# Substitutions in a minibinder against a Schistosoma LYR protein

The target is the Complex 1 LYR protein domain-containing protein from Schistosoma.

Target sequence: MNYQLRLQSLSSNLLKEAQKFTDYNMRTYFMRKINKIFKNLSQVEDPNILETGLKKNEELLGVLTRQVTLNNIYPSGKSVIE

Starting binder sequence: SVRAELRSFIRSAYTPRMMEDAEYLFREFLLDLFEEAKELGGEEEARELVKEVIEEVGEEKKPRMSPEALEKVKAAMLEVMEESFEEVRARN

In silico complex, binder last:
């Protein structure tokens, strides 16, 4: 029960962040990846594997949040700097 | 397409922290590519595909890096990916 709530909450947050990408390729890749990850995790019964998977994907949420911010500031892929 | 996804990842690199995030996401992308390609054509073809994508990253970064630094980055990426391939194989 507790793990299922954590899975649902984390999946929802990841998909919410992924949908903020204005870049079509990044948005579709991450939505596809997130859906596959959580389909696989929903089949896992071992709490240690579940906890490891949850921790890894909490890290991914942080990475996506930072990358969404960058993508929305520089949506054209303007290279660089400043 | 894989190339379009790759170019989007490369363009997101910006600061040292953002470069670390971009490298993390790129490694995850290459691992996803390896697993899909392995299912379709086998491990050796999948390894060759990942090597081709890493070389293409080098072409995209050429204007921003010295040739020496670029070769070190490509070598390091291949090393990390070979280690990641071994981890995937051990789980299966």
């Amino acid at each position: 029960m507790n793990y299922q709530l954590r899975l649902q909450s984390l999946s929802s947050n990841l998909l919410k962040e992924a949908q903020k990408f204005t870049d079509y390729n990044m948005r579709t890749y991450f939505m596809r990846k997130i859906n596959k990850i959580f389909k696989n995790l929903s089949q896992v019964e071992d709490p240690n594997i579940l906890e490891t998977g949850l921790k890894k994907n909490e890290e991914l949420l942080g990475v996506l949040t930072r990358q969404v911010t960058l993508n929305n500031i520089y949506p054209s892929g303007k290279s660089v700097i400043e | 397409s894989v190339r379009a996804e790759l170019r989007s990842f490369i363009r997101s690199a910006y600061t040292p922290r953002m470069m670390e995030d971009a490298e993390y996401l790129f490694r995850e992308f290459l691992l996803d590519l390896f697993e899909e390609a392995k299912e379709l054509g086998g491990e050796e073809e999948a390894r060759e595909l990942v090597k081709e994508v890493i070389e293409e990253v080098g072409e995209e970064k050429k204007p921003r890096m010295s040739p020496e630094a670029l070769e070190k980055v490509k070598a390091a990426m291949l090393e990390v990916m070979e280690e990641s391939f071994e981890e995937v194989r051990a789980r299966n």

All structures and outcomes here are computed predictions rather than measurements, and real binding may differ.

## D21S/L25M

In binder helix 2, Asp21 forms a salt bridge with target Arg66, Leu25 rests on target Phe30, and both meet target Val63 and Gln67. What happens when they become serine and methionine?

The variant scores below its parent, the starting design, and is dropped. It cannot be placed reliably on the target. Losing the charge or adding a more flexible side chain could each be responsible.

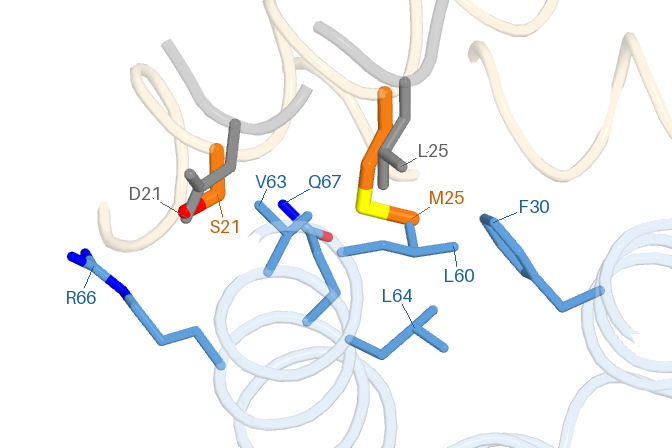
D21S/L25M, with old side chains gray, new ones orange, and target residues, including Phe30, Val63, Arg66 and Gln67, blue. These views use one predicted model apiece and draw its polar contacts as dashes; only those that persist from model to model count as bonds in the text.

## D21N/F29N

What if asparagine replaces both binder Asp21, the partner of target Arg66, and binder Phe29, which lies against target Tyr29 from further along helix 2?

The calculation disfavors the pair, so the parent stays. The binding geometry is uncertain. A charge pair and an aromatic contact are given up together, and their costs cannot be separated.

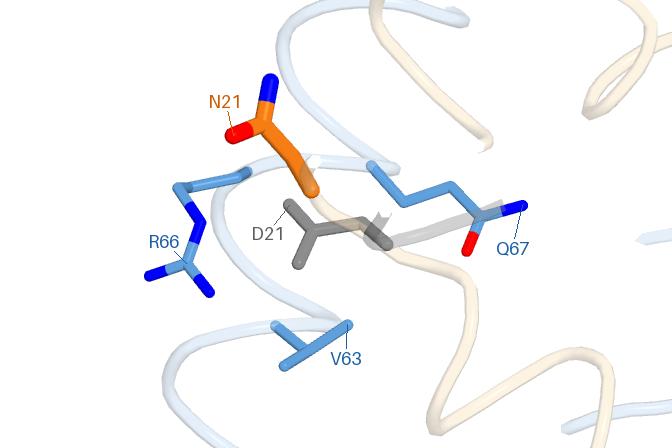
D21N beside target Val63, Arg66 and Gln67.

## S12T

Ser12, in binder helix 1, hydrogen-bonds to target Gln67. Does threonine, with its extra methyl group, make a difference?

It scores about level with the parent and is not adopted. Thr12 leans on target Met26 instead of bonding to Gln67, so a small nonpolar contact may offset the lost polar one.

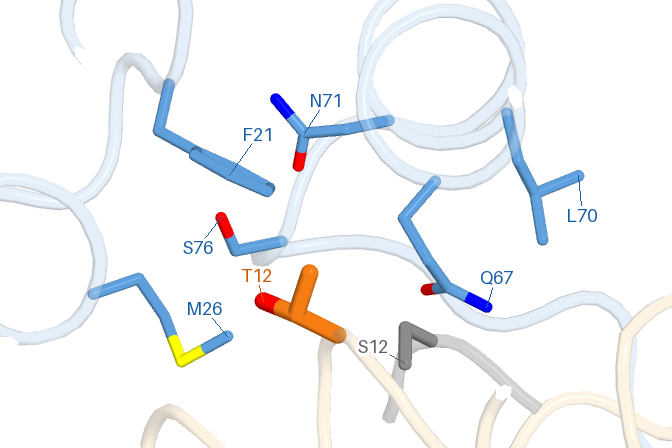
S12T among target residues including Met26, Gln67 and Asn71.

## D32N

Asp32, in binder helix 2, makes a hydrogen bond to target Tyr29 and a salt bridge to target Lys33. How does its neutral counterpart, asparagine, fare?

This variant is a poorer predicted binder and is set aside. No dependable arrangement of the complex emerges. Since asparagine is nearly the same size, the negative charge beside Lys33 is probably what matters.

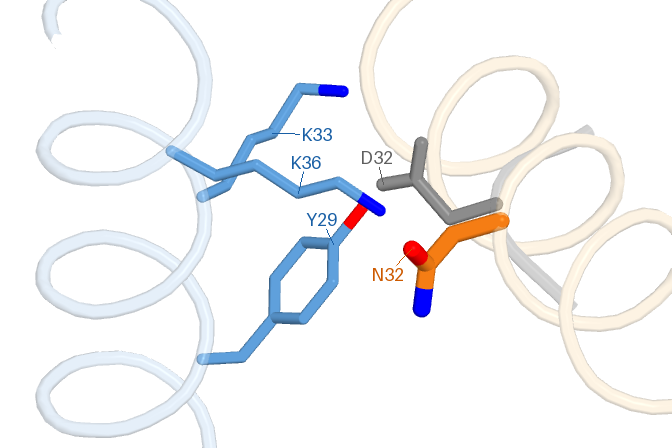
D32N laid onto the parent's pose, with target Tyr29, Lys33 and Lys36.

## A13P

Ala13, in binder helix 1, has no consistent contact with the target. What does proline do here?

The calculation has no real preference, and alanine stays. The binder shifts on the target, with Pro13 meeting target Gly77. That contact may balance the strain proline usually brings to a helix.

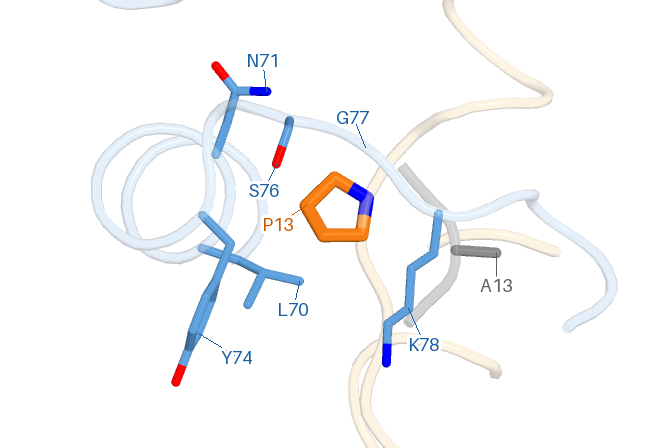
A13P, with the old binder laid onto the new pose, near target Tyr74, Ser76 and Gly77.

## L25Y

Binder Leu25 reaches from helix 2 to target Phe30, Val63 and Gln67. What follows when it becomes tyrosine?

The variant is a better predicted binder and becomes the parent. Tyr25 keeps those neighbors, extends to target Met26 and hydrogen-bonds to Gln67. In this parent, a ring carrying a hydroxyl seems to suit a patch where nonpolar side chains border a polar amide.

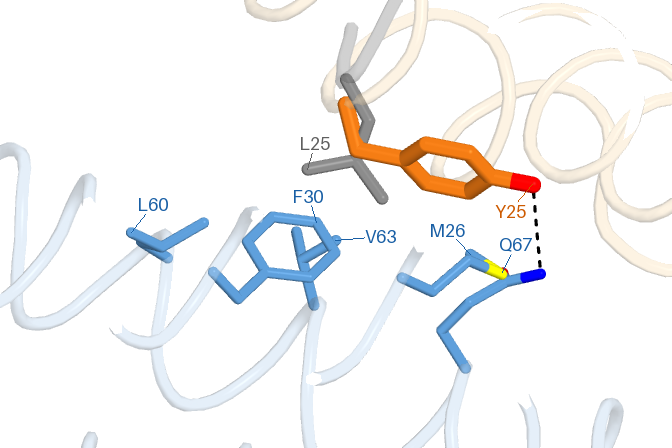
L25Y with target Met26, Phe30, Val63 and Gln67.

## S8E

Ser8, in binder helix 1, hydrogen-bonds to target Asp23 and Asn25. How is glutamate received in its place?

It scores far below the parent and is discarded. The prediction no longer settles on a trustworthy complex. A likely reason is that glutamate cannot donate serine's hydrogen bond and brings a longer, negatively charged side chain up to Asp23.

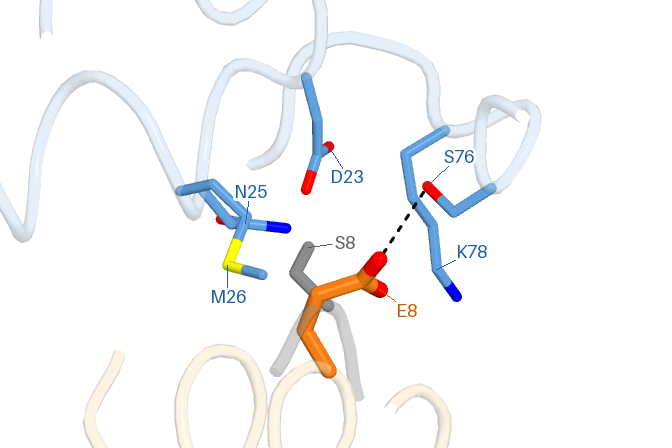
S8E near target Asp23, Asn25 and Met26.

## P16N

Pro16, in binder helix 1, makes no lasting target contact. Does changing it to asparagine matter?

The substitution is favored by the calculation and joins Tyr25 in the parent. Asn16 only grazes target Gln67 and Leu70, which hardly explains the gain. Removing proline's rigid ring may let the backbone settle more comfortably.

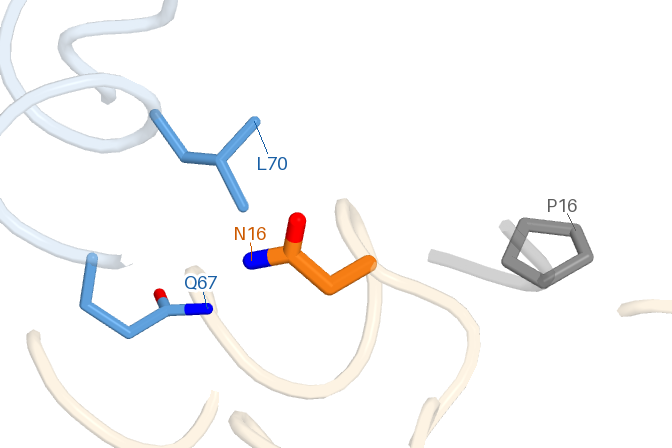
P16N, with the old binder laid onto the new pose, beside target Gln67 and Leu70.

## A4K/Y24L

Ala4, in binder helix 1, brushes target Asn25, while Tyr24, in helix 2, lies across target Glu59, Leu60 and Val63. What comes of lysine at 4 and leucine at 24?

The result is a poorer predicted binder, and neither is kept. Lys4 still only brushes Asn25, and Leu24 has no stable partner. Binder Tyr25 gains contact with Leu60 and Val63, but binder Asp21 leaves Val63 and binder Glu28 loses its salt bridge to target Lys33. Leucine's shorter reach is a plausible cause, though it is not tested alone.

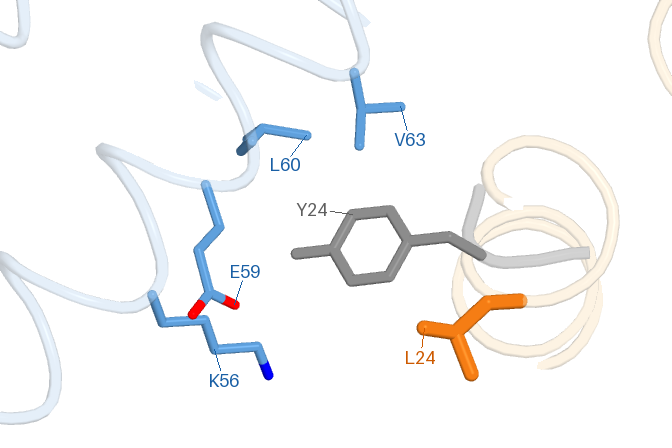
Y24L with target Lys56, Glu59, Leu60 and Val63.

## R64E

Arg64, in binder helix 3, has no regular partner on the target. What does reversing its charge with glutamate do?

The calculation disfavors it, and arginine remains. Glu64 makes glancing contact with target Gly77 and Glu82. Elsewhere, binder Met19 meets target Leu70, while the bridge from binder Glu28 to target Lys33 disappears. Any cost may therefore be indirect, arising from a small change in how this parent sits.

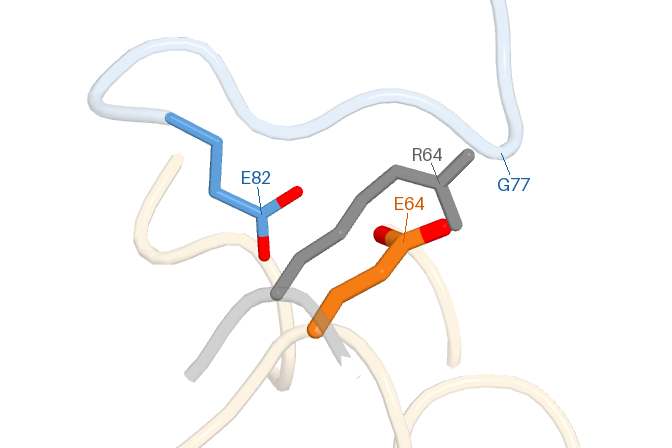
R64E with target Gly77 and Glu82.

## Y25L/R47F

Binder Tyr25 now touches target Met26, Phe30 and Gln67 and hydrogen-bonds to the last, while Arg47, in binder helix 3, has no persistent target contact. What if 25 returns to leucine and 47 becomes phenylalanine?

This variant scores above the parent, and both substitutions are carried forward. Leu25 nestles among target Phe30, Val63, Leu64 and Gln67, binder Tyr24 loses target Leu60, and Phe47 gains no steady partner. Tyrosine was preferred before P16N, so either leucine suits the altered binder or Phe47 helps indirectly. The contacts do not settle which.

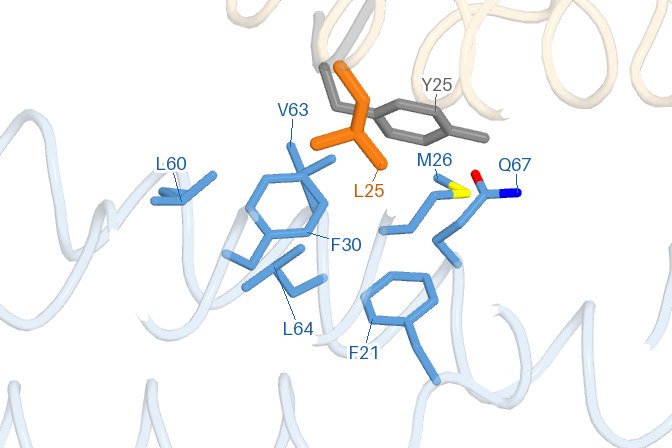
Y25L among target residues including Met26, Phe30, Val63, Leu64 and Gln67.

## S8D/F29V

Binder Ser8 hydrogen-bonds to target Asp23 and Asn25, and binder Phe29 sits against target Tyr29. How do aspartate at 8 and valine at 29 compare?

They make a much poorer predicted binder, leaving the parent unchanged. The placement is too uncertain to read contacts from. As with S8E, an acid beside Asp23 is probably repelled, although losing the Phe29 ring may contribute.

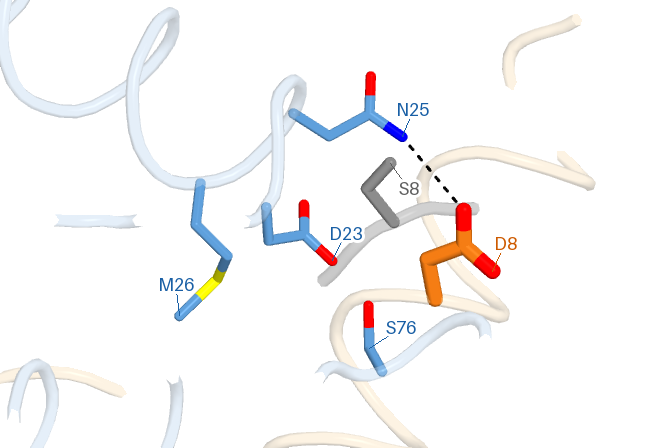
S8D near target Asp23, Asn25 and Met26.

## R64E with Leu25 and Phe47

Binder Arg64 still has no steady contact with the target. What does glutamate do at this helix 3 position in the present parent?

This time the variant scores about the same as the parent, and it is not retained. Glu64 does not engage the target either. The earlier penalty apparently depended on the surrounding design rather than on a need for arginine.

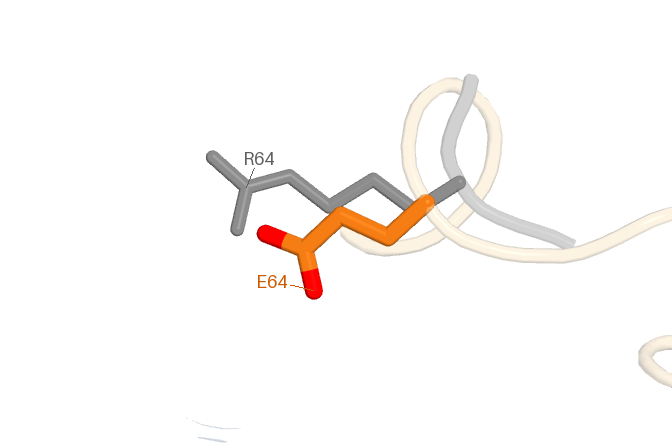
R64E, with no target residue close enough to be drawn.

## F9V/F29I

Phe9, in binder helix 1, fits against target Met26, Tyr29 and Phe30, and binder Phe29 also meets that tyrosine. What happens when they become valine and isoleucine?

The calculation strongly disfavors the variant, and both rings stay. Ile29 still reaches target Tyr29, but Val9 only skims Met26. That methionine trades contact with binder Ser12 for Ser8, binder Asn16 gains a hydrogen bond to target Gln67, and binder Glu28 loses its bridge to target Lys33. Valine looks too small for the hydrophobic patch, though the paired change leaves its share uncertain.

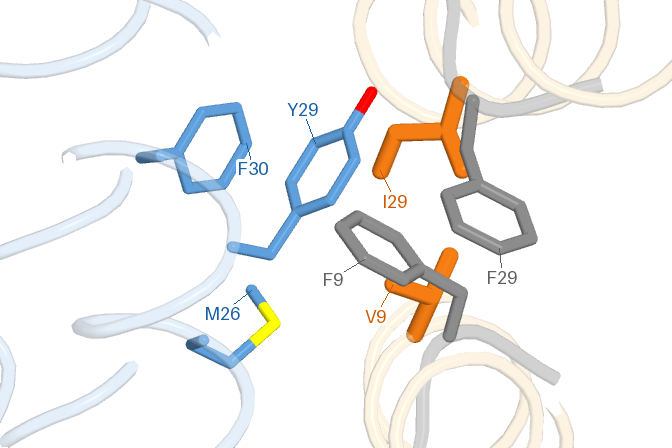
F9V/F29I with target Met26, Tyr29 and Phe30.

## L25T

Binder Leu25 is surrounded by target Phe30, Val63, Leu64 and Gln67. How does the smaller, more polar threonine perform?

It is a roughly equal predicted binder, and the parent keeps leucine. Thr25 holds on to Phe30 and Gln67 only, while binder Ser12 gains a hydrogen bond to target Asn71 that may compensate. The contacts shared by leucine, tyrosine and threonine could be the important ones here.

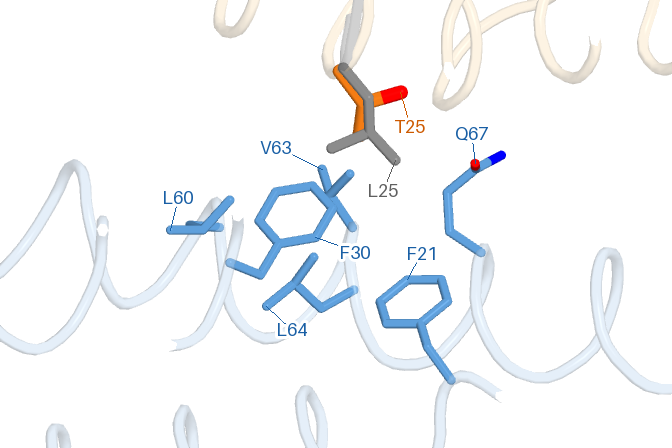
L25T with target Phe30, Val63, Leu64 and Gln67.

## D21W

Binder Asp21 lies against target Val63 and Arg66, pairing with the arginine's charge. What is the effect of tryptophan at this helix 2 site?

The variant scores below the parent and is left behind. Trp21 spreads over target Arg66, Gln67 and Leu70, and both it and binder Ser12 hydrogen-bond to Gln67. These additions apparently do not repay the lost salt bridge and Val63 contact, consistent with the other variants that replace Asp21.

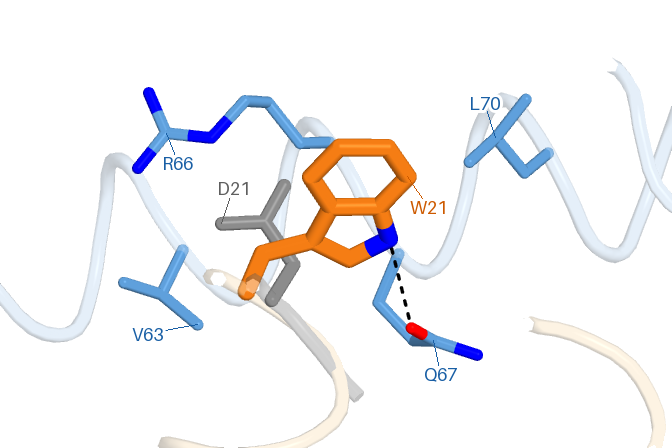
D21W with target Val63, Arg66, Gln67 and Leu70.

## E5D/F9P

In binder helix 1, Glu5 forms a salt bridge with target Arg32, and Phe9 covers target Met26, Tyr29 and Phe30. What do aspartate at 5 and proline at 9 bring?

The pair scores far below the parent and is rejected. The model cannot position this binder with confidence. Proline removes the aromatic ring and probably distorts the helix, while the shorter aspartate may struggle to reach Arg32.

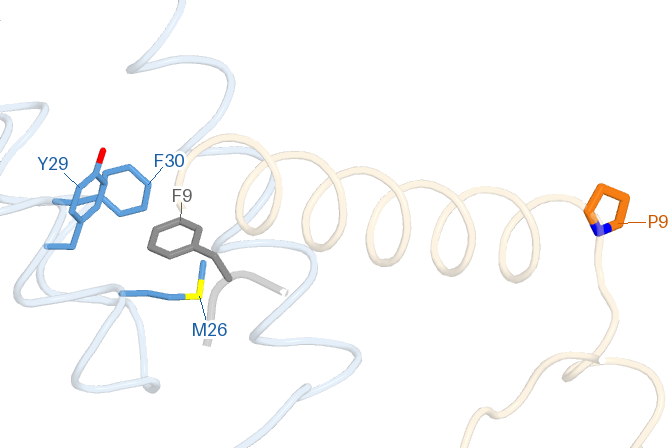
F9P laid onto the parent's pose, with target Met26, Tyr29 and Phe30.

## A22H

Ala22, in binder helix 2, just reaches target Gln67. What changes with histidine?

The calculation rates the two about equally, so alanine remains. His22 makes fuller contact with Gln67, suggesting that there is room for a larger side chain but little to gain from this one.

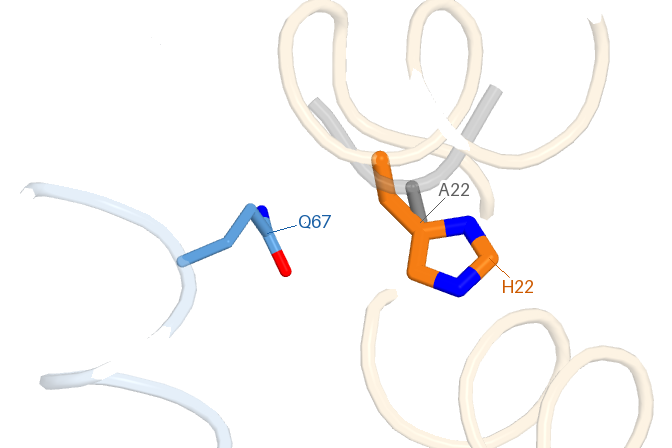
A22H beside target Gln67.

## N16V

Binder Asn16, in helix 1, is in faint contact with target Gln67. How does the nonpolar valine compare?

It scores on a par with the parent and is not taken up. Val16 touches Gln67 just as lightly, and binder Met19 picks up target Leu70. This supports the idea that the earlier gain at 16 comes from removing proline rather than from asparagine's amide.

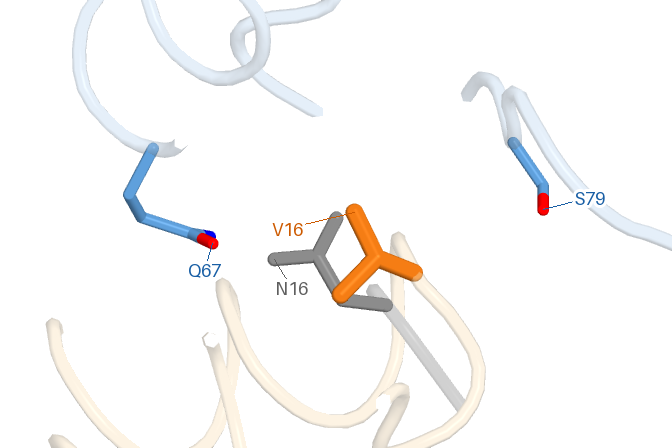
N16V with target Gln67 and Ser79.

## The final design: P16N/R47F

The best design overall is the parent formed by Y25L/R47F, and it scores far above the start. Because position 25 returns to leucine, it differs from the starting binder only by P16N and R47F. Its interface is predicted with confidence, yet neither new side chain makes substantial target contact, so the benefit is probably indirect.

Final binder sequence: SVRAELRSFIRSAYTNRMMEDAEYLFREFLLDLFEEAKELGGEEEAFELVKEVIEEVGEEKKPRMSPEALEKVKAAMLEVMEESFEEVRARN

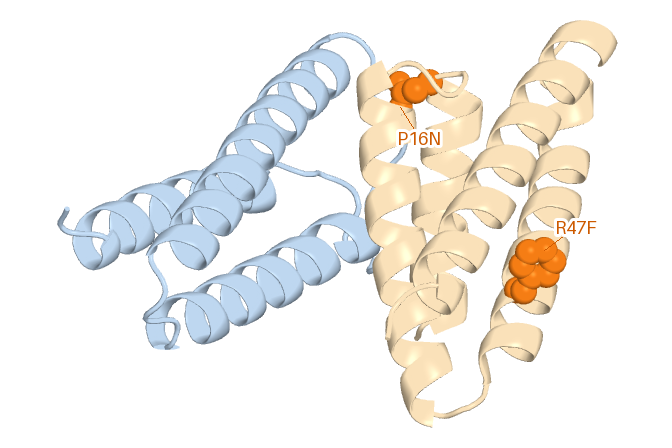
The whole final complex, with the target pale blue, the binder pale orange and the side chains from P16N and R47F as orange spheres.

## What this target wants from a binder

The predictions favor a nonpolar center presented by binder helices 1 and 2. A large aromatic residue at 9 covers target Met26, Tyr29 and Phe30, supported by binder Phe29 against target Tyr29 and binder Tyr24 against target Glu59 and Val63. Every variant that replaces one of these rings is disfavored, although each carries a second substitution. Binder position 25, facing target Phe30 and Gln67, is more permissive, accepting leucine, tyrosine or threonine depending on the parent.

Around this center, the predictions favor acids opposite the target's basic residues: binder Asp21 with Arg66, Asp32 with Lys33, Glu28 with Lys33 and Lys56, and Glu5 with Arg32. Single substitutions support Asp21 and Asp32 most directly. Near target Asp23 the preference changes to a small hydrogen-bond donor, binder Ser8, with binder Arg11 supplying a positive charge.

Binder positions 12, 13 and 22 tolerate the substitutions tried, and 16 does about equally well with asparagine or valine. The calculations argue against proline at 16, an acid at 8, removing the charge at 21 or 32, and shrinking the aromatic side chains at 9, 24 and 29.